The binder covered a patch of a Gfo/Idh/MocA family oxidoreductase from Enterobacteriaceae where a helix lies beside an exposed strand edge. The strand offered backbone hydrogen bonds, while the helix and the loop after it offered a mix of polar and hydrophobic side chains. All structures and binding outcomes described here were computed predictions, not measurements.

Target sequence: PFTVTLSQARELESLAKHCGRILSVFHNRRWDSDFLTVSALINEGQLVEVCYFESHFDRFRPQVRQRWREQAGPGSGIWYDLAPHLLDQVVVLFGLPVSITVDLAQLRPGAQSTDYFHAVLAYPQRRVVLHGTLLAAAESARFIVHGSRASYIK

Starting minibinder, 92 residues: GGSWNRIAQKYENIEVAKKAKKEAEKYVKELKKKGKKTEIKIELREVEDGDKKLVLLILKQYYEGEPPEEYTREFILEMFRILQKSVDKHSQ

Predicted starting complex, target first:
């Protein structure tokens, strides 16, 4: 496991620049459409004050395969594939966080690249979680949104 | 497998929550008349908040596979508008 906390403006700017591009071949048009639903809910104020937000990339792929995504190397793994897109979505919704803490791991036997991530983005009155795993065998949410008056879970 | 879209809406009392539930059920009936197949469960749950009791309306919409999200989006947005409208009714 590898954990890092980014709380300085330069580090956050570097991450935000990375968010400005789409790198993942796993990009799913339905996943982006699900984001539009959540974005519309938040922008219409239907949840009032959004205090908590989770975005998930959960799959069940317990066996490591001989594919370029599974191979070792700098910037390999699901965090590096998905983070620019996920961070862009969060910045669009909520702006830049005060800090971000990221936990990365290789949890499957024989994994050569990151197959788990858990990132917490801190705001003064909000927490945002970006989570990904390849060991989610049970049903899990794509989005969890808790506002001060209402919640939505997809 | 299947999954659920879930909505939870807070209300200050049971009577407002019951009115909201009736309006939500009316909307579901309208969708079914238009041939929209949707499995919806709506329940009210009392929750303690210190010395107060609040009421949650919990709505679950079941779906299988990956239905076109634009249909789900329309449902979710309109349902929230219905549920929020009941919160904003203050007179009568």
């Amino acid at each position: 496991p590898f954990t890092v906390t980014l709380s300085q403006a330069r580090e956050l700017e570097s991450l935000a620049k990375h968010c400005g591009r789409i790198l993942s071949v796993f990009h799913n048009r339905r996943w982006d459409s699900d984001f539009l639903t959540v974005s519309a809910l938040i922008n219409e104020g239907q949840l009032v004050e959004v205090c908590y937000f989770e975005s998930h990339f959960d799959r069940f792929r317990p066996q490591v395969r001989q594919r370029w995504r599974e191979q070792a190397g700098p910037g390999s793994g699901i965090w590096y594939d998905l983070a620019p897109h996920l961070l862009d979505q969060v910045v669009v919704l909520f702006g830049l966080p005060v800090s971000i803490t990221v936990d990365l791991a290789q949890l499957r036997p024989g994994a050569q690249s990151t197959d788990y991530f858990h990132a917490v983005l801190a705001y003064p009155q909000r927490r945002v979680v970006l989570h990904g795993t390849l060991l989610a065998a049970a049903e899990s949410a794509r989005f969890i949104v808790h506002g001060s008056r209402a919640s939505y879970i997809k | 497998g299947g999954s659920w879209n879930r909505i939870a809406q807070k209300y200050e009392n049971i009577e407002v929550a019951k009115k909201a539930k009736k309006e939500a059920e009316k909307y579901v009936k309208e969708l079914k008349k238009k041939g929209k197949k949707t499995e919806i469960k709506i329940e009210l749950r009392e929750v303690e908040d210190g010395d107060k009791k609040l009421v949650l309306l919990i709505l679950k919409q079941y779906y299988e596979g990956e239905p076109p999200e634009e249909y789900t989006r329309e449902f979710i947005l309109e349902m929230f508008r219905i549920l929020q409208k009941s919160v904003d009714k203050h007179s009568q």

The binder's first strand paired with the target's edge, its R6, A8 and K10 bonding backbone to backbone with target I153, S151 and R149. Its second helix lay along the target helix, with E69 and R73 near target S33 and T37, and I76, L77 and F80 around target L41. Each mutant was made from the best design so far, the incumbent, and compared with it.

## Mutant 1: K10W

Binder K10, on the first strand, paired with the backbone of target R149 and rested against that residue. With K10W the modelled interaction got weaker, and the starting design remained the incumbent.

The tryptophan kept both contacts and added a hydrogen bond to the backbone of target S148. Farther away, however, binder P67 and E69 lost their bonds to target R30, and R73 its bond to target T37. Accommodating the large ring may have shifted the binder at the helix's expense.

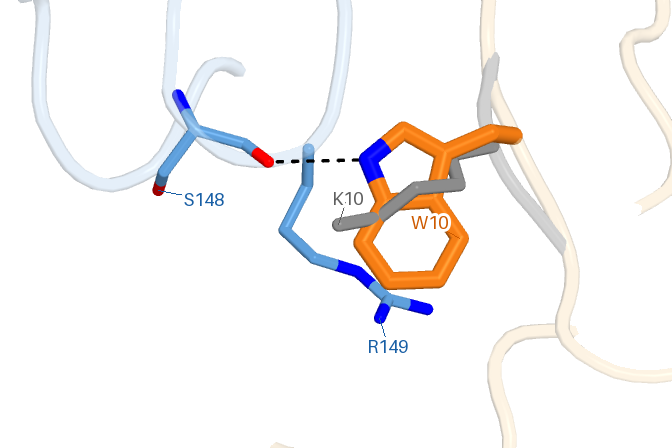
K10W beside target S148 and R149, with the old side chain in gray, the new one in orange and target residues in blue. In every panel, a dashed line is a polar contact in that particular model; the description keeps to bonds found in a majority of the models.

## Mutant 2: P67Y and E69W

The backbone of binder P67, in a loop, bonded to target R30. Binder E69, on the second helix, made salt bridges with target R30 and K154, bonded to T37 and touched S33 and D34. The predicted effect of P67Y with E69W was negative.

Y67 made no lasting contact, and W69 merely lay against target R30 and S33. Aromatic bulk seemed a poor exchange for polar bonds on this charged surface, though neither substitution was tested alone.

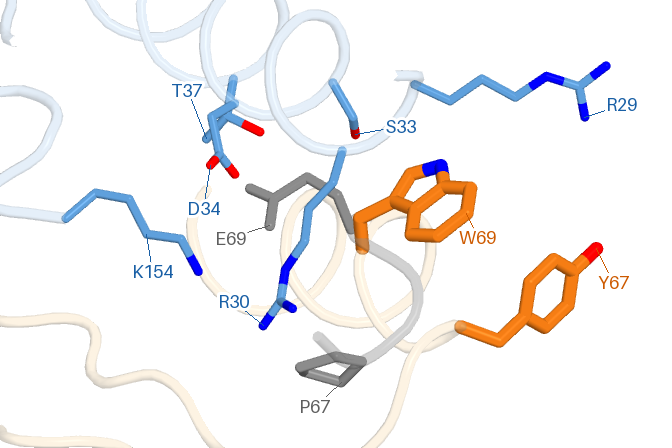
P67Y and E69W with target R29, R30, S33, D34, T37 and K154.

## Mutant 3: W4I and Q84R

Binder W4, early in the first strand, only grazed target E139 and I153, while Q84, on the second helix, brushed target Q46 and R149. Together, W4I and Q84R strengthened the modelled interaction, and both were carried forward.

I4 stayed marginal, but R84 hydrogen-bonded to the backbone of target G45, while binder E69 lost its salt bridge to target R30. Arginine's longer reach may have helped, but so might removing a bulky, little-used tryptophan.

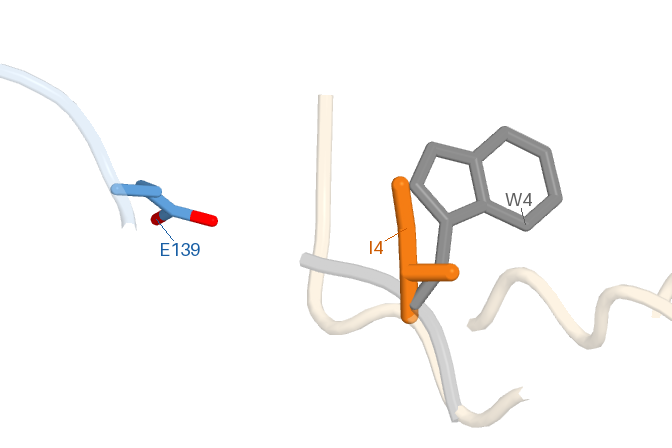
W4I with target E139.

## Mutant 4: R73I

From the second helix, binder R73 hydrogen-bonded to target S33, including its backbone, and both bonded to and leaned on T37. R73I had a strongly negative predicted effect.

Isoleucine retained only the packing against target T37. The likely cost was the hydrogen bonding, which a short hydrocarbon side chain cannot supply.

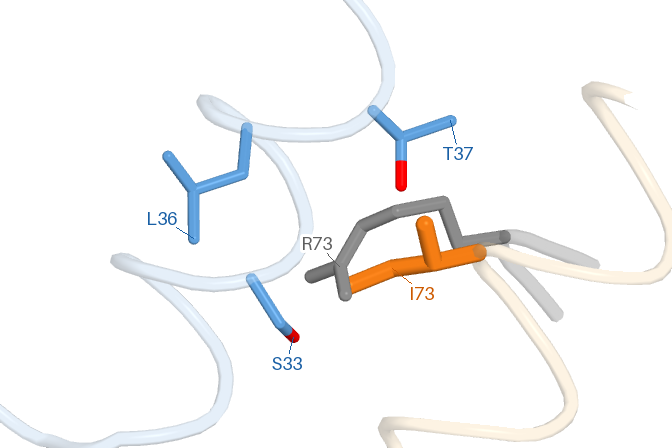
R73I with target S33, L36 and T37.

## Mutant 5: N5D and Q9G

On the first strand, binder N5 lay against target Y152 and hydrogen-bonded to it, and Q9 bonded to the backbone of target R149. After N5D and Q9G, the modelled interaction was much weaker.

The binder could not be placed reliably, leaving no new contacts to interpret. Aspartate lacks asparagine's side-chain donor and glycine tends to destabilize strands, so either could have undermined the pairing.

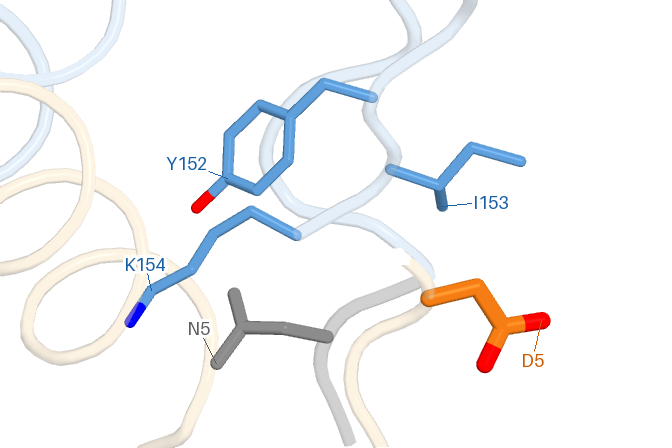
N5D laid onto the incumbent's pose, with target Y152, I153 and K154.

## Mutant 6: E69N and F80N

Binder E69 now touched target S33 and D34, bonded to T37 and formed a salt bridge with K154. Further along the helix, F80 sat among target L41, Q46, L47 and Y152. Combining E69N with F80N weakened the modelled interaction sharply.

No trustworthy arrangement of the complex emerged. A small amide would plausibly fill the phenylalanine's largely hydrophobic site poorly, although losing the charge at position 69 may also have mattered.

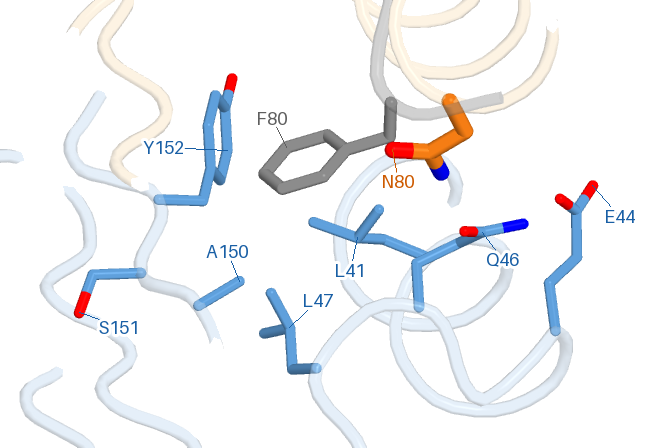
F80N superimposed on the incumbent's pose, with target residues including L41, Q46, L47 and Y152.

## Mutant 7: R73I and R84H

These helix arginines both donated hydrogen bonds, R73 to target S33 and T37, and R84 to the backbone of target G45. For R73I with R84H, the predicted effect was strongly negative.

I73 again kept only its packing on target T37, and H84 lost the G45 bond, just skimming target R149. Since R73I alone had caused a large predicted loss, the histidine's share was unclear.

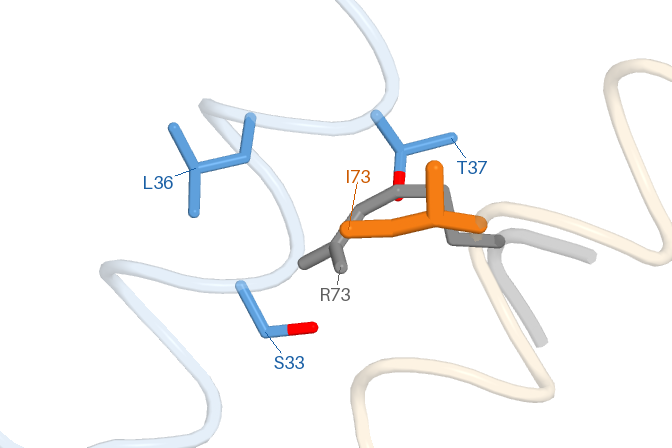
R73I beside target S33, L36 and T37.

## Mutant 8: I76V

Binder I76, on the second helix, nestled against target L41 and Y152. The modelled interaction got stronger with I76V, and this mutant became the incumbent.

Valine touched the same residues, so the contacts did not explain the gain. Perhaps a side chain shorter by one carbon, still branched and hydrophobic, fitted with less crowding.

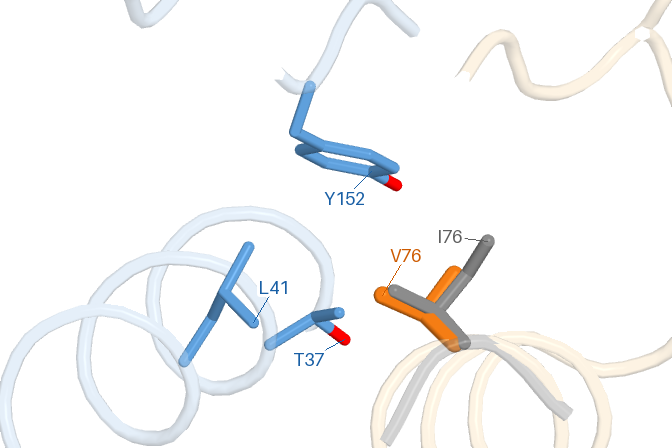
I76V with target T37, L41 and Y152.

## Mutant 9: A8N

Binder A8, in the middle of the paired strand, bonded backbone to backbone with target S151. A8N gave a negative predicted effect.

Asparagine preserved the pairing and added packing against S151, but binder K10 no longer rested on target R149, and E69 lost contact with target D34 and T37. The larger side chain may have nudged the binder out of its better seating.

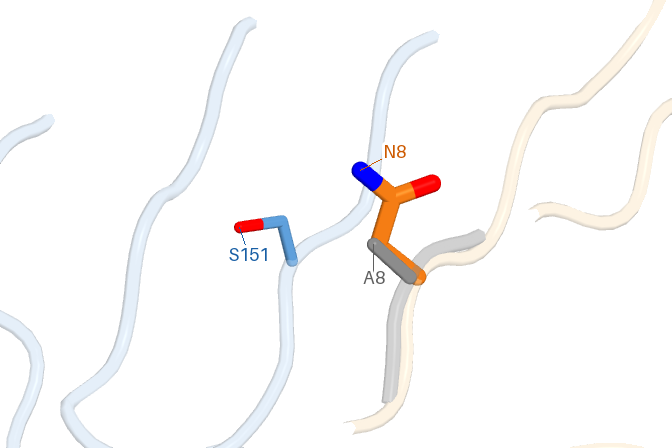
A8N with target S151.

## Mutant 10: Q9R

Binder Q9 reached from the first strand to hydrogen-bond with the backbone of target R149. Q9R left the modelled interaction essentially unchanged, so the incumbent kept its glutamine.

Arginine gave up that bond and lay against target A150 instead, apparently an even trade.

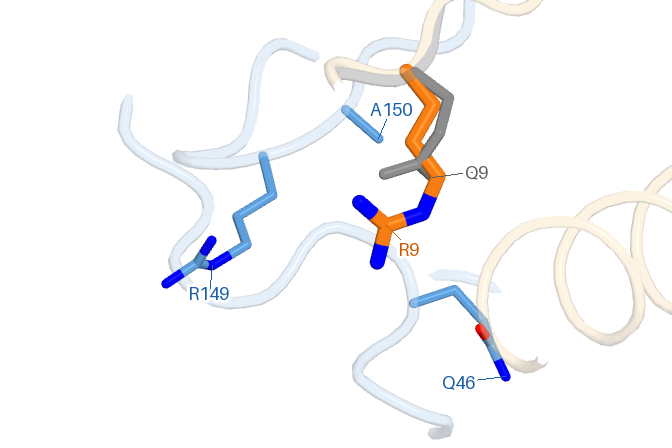
Q9R with target Q46, R149 and A150.

## Mutant 11: V76T

The binder's recently acquired V76 contacted target L41 and Y152. With V76T, the modelled interaction became far weaker.

The binder's position on the target was no longer well defined. Threonine is nearly the shape of valine but replaces a methyl with a hydroxyl, which is costly to bury without a partner. Taken with I76V, this suggested that the site tolerated a smaller residue provided it stayed nonpolar.

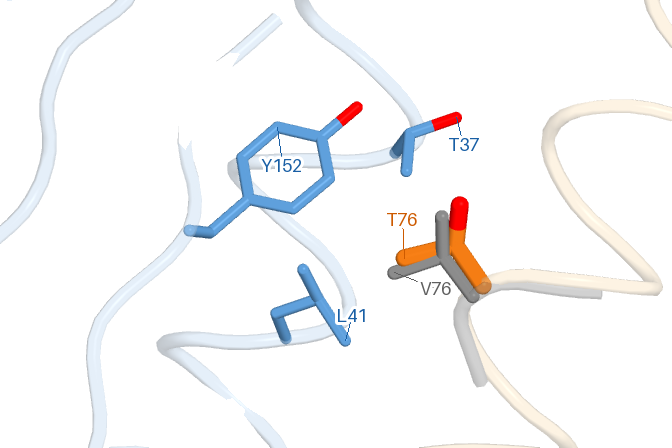
V76T laid onto the incumbent's pose, with target T37, L41 and Y152.

## Mutant 12: L77A

Binder L77, on the second helix, covered target A40 and L41. The predicted effect of L77A was large and negative.

Alanine held no steady contact with the target. Binder R73 also lost a hydrogen bond to target S33, and R81 its salt bridge with target E44. Leucine probably both buried hydrophobic surface and steadied the polar contacts one turn to either side.

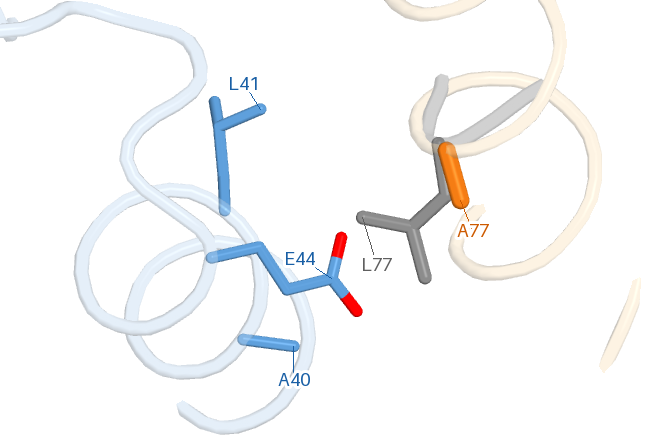
L77A with target A40, L41 and E44.

## Mutant 13: R6V and Q9W

In the first strand, binder R6 paired with target I153 and lay along it, while Q9 bonded to the backbone of target R149. R6V with Q9W made the modelled interaction weaker.

V6 kept the backbone pairing but lost the packing. W9 exchanged its hydrogen bond for contact with target R149 and A150, and binder R73 lost a bond to target S33. The ring's added surface apparently did not offset these losses, though the substitutions could not be judged separately.

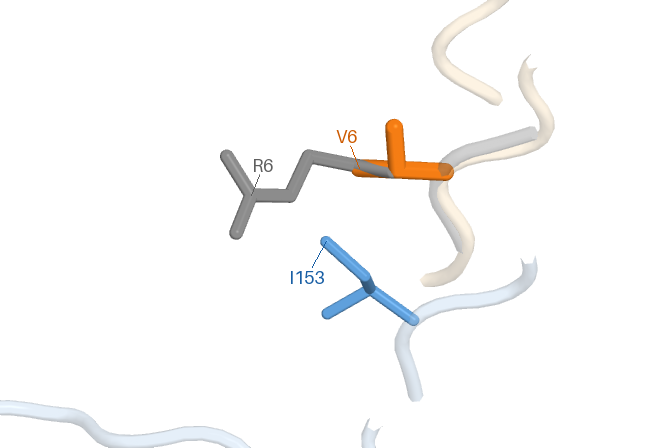
R6V with target I153.

## Mutant 14: I4E and T72D

Binder I4, on the first strand, lightly touched target I153 and K154, and T72, on the second helix, hardly reached target Y152 and K154. The predicted effect of I4E with T72D was positive, and both entered the incumbent.

E4 remained peripheral, whereas D72 formed a salt bridge with target K154 despite lying near the like-charged target D34. Binder S3 and N5 gained hydrogen bonds to K154, and P67 bonded to target R30, while E69 released target D34, T37 and K154. Gathering polar partners around the lysine plausibly explained the gain, which belonged to the pair.

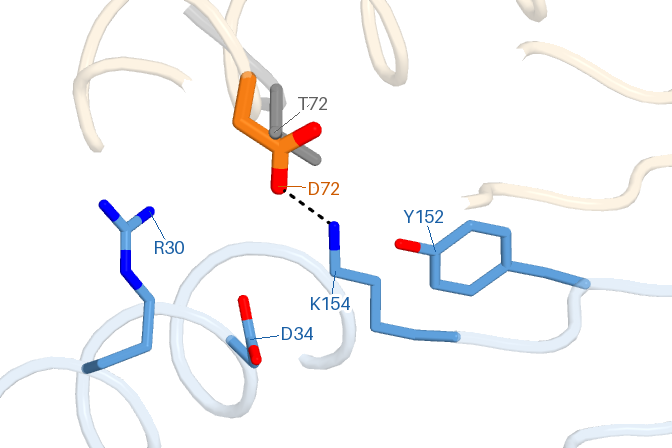
T72D with target R30, D34, Y152 and K154.

## Mutant 15: R73W and L77T

Binder R73 bonded to target S33 and T37 and rested on L36 and T37. One turn along, L77 contacted target A40 and L41. The modelled interaction weakened with R73W and L77T.

W73 bonded to target T37 only through its own backbone, and T77 scarcely reached the leucine's partners. Binder N5 also lost its bond to target K154, and E69 its packing on target R30 and S33. The helix had probably loosened through both polar and hydrophobic losses.

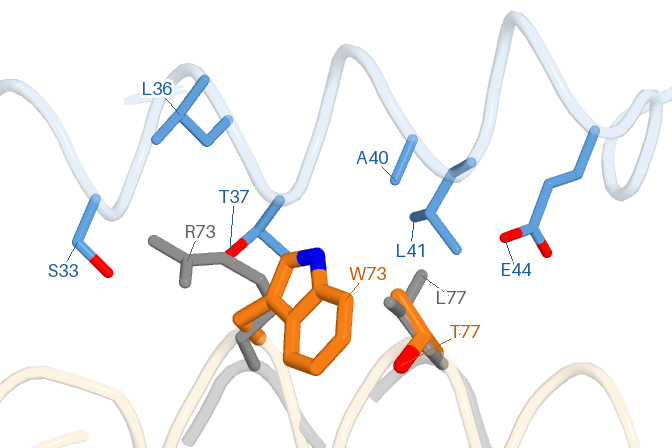
R73W and L77T with target S33, L36, T37, A40, L41 and E44.

## Mutant 16: R73G and F80S

Binder R73 supplied the helix's hydrogen bonds to target S33 and T37, and F80 filled the space among target L41, Q46, L47 and Y152. R73G with F80S had a negative predicted effect, and the incumbent stood.

G73 made only a backbone bond to target T37, and S80 touched only target Q46. Binder I7 gained contact with target L47 and A150, which may have partly replaced the ring. The contacts did not establish why this mutant and the previous one lost less than R73I, which was made from an earlier incumbent.

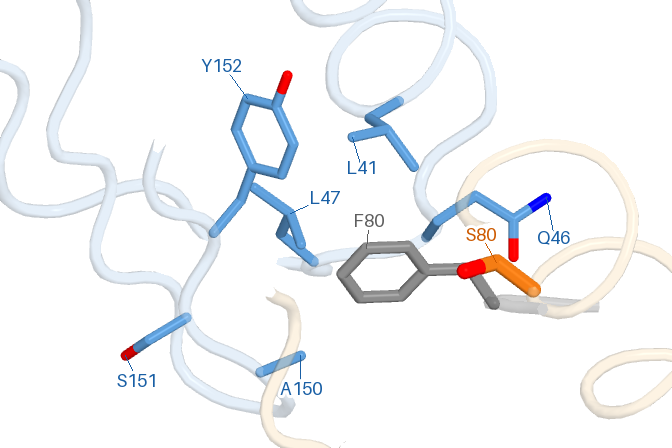
F80S with target L41, Q46, L47, A150, S151 and Y152.

## The resulting design

The best design overall was mutant 14, which differed from the start by W4E, T72D, I76V and Q84R. Its modelled interaction was much stronger than the starting design's, and its interface was predicted with confidence.

Final sequence: GGSENRIAQKYENIEVAKKAKKEAEKYVKELKKKGKKTEIKIELREVEDGDKKLVLLILKQYYEGEPPEEYDREFVLEMFRILRKSVDKHSQ

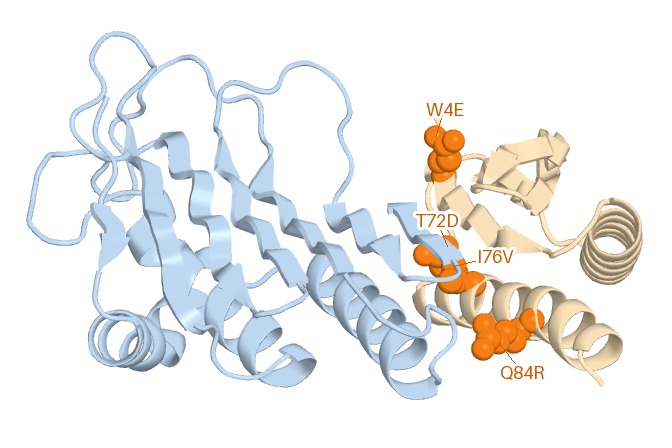
The whole final complex, with the target in pale blue, the binder in pale orange and side chains that differ from the start as orange spheres.

## What this target wants

The predictions favored a binder strand paired with the target's edge, through the backbones of positions 6, 8 and 10, alongside a helix with a hydrophobic face over target L41. On that face they preferred valine at 76, leucine at 77 and phenylalanine at 80, although F80 was only ever replaced together with another residue.

Around this core they favored polar side chains matched to target partners: arginine at 73 for S33 and T37, and aspartate at 72 with serine at 3 and asparagine at 5 for K154. D72 arrived with E4, and R84 with the removal of W4, so their individual contributions remained uncertain. Binder E66 and R81 made flanking salt bridges to target R30 and E44 but were never varied.

The predictions argued against putting polar residues on the hydrophobic face, trimming L77 to alanine or sacrificing the hydrogen bonds of R73. They also disfavored the larger side chains tried at positions 8 and 10, where new local contacts came with losses elsewhere in the interface.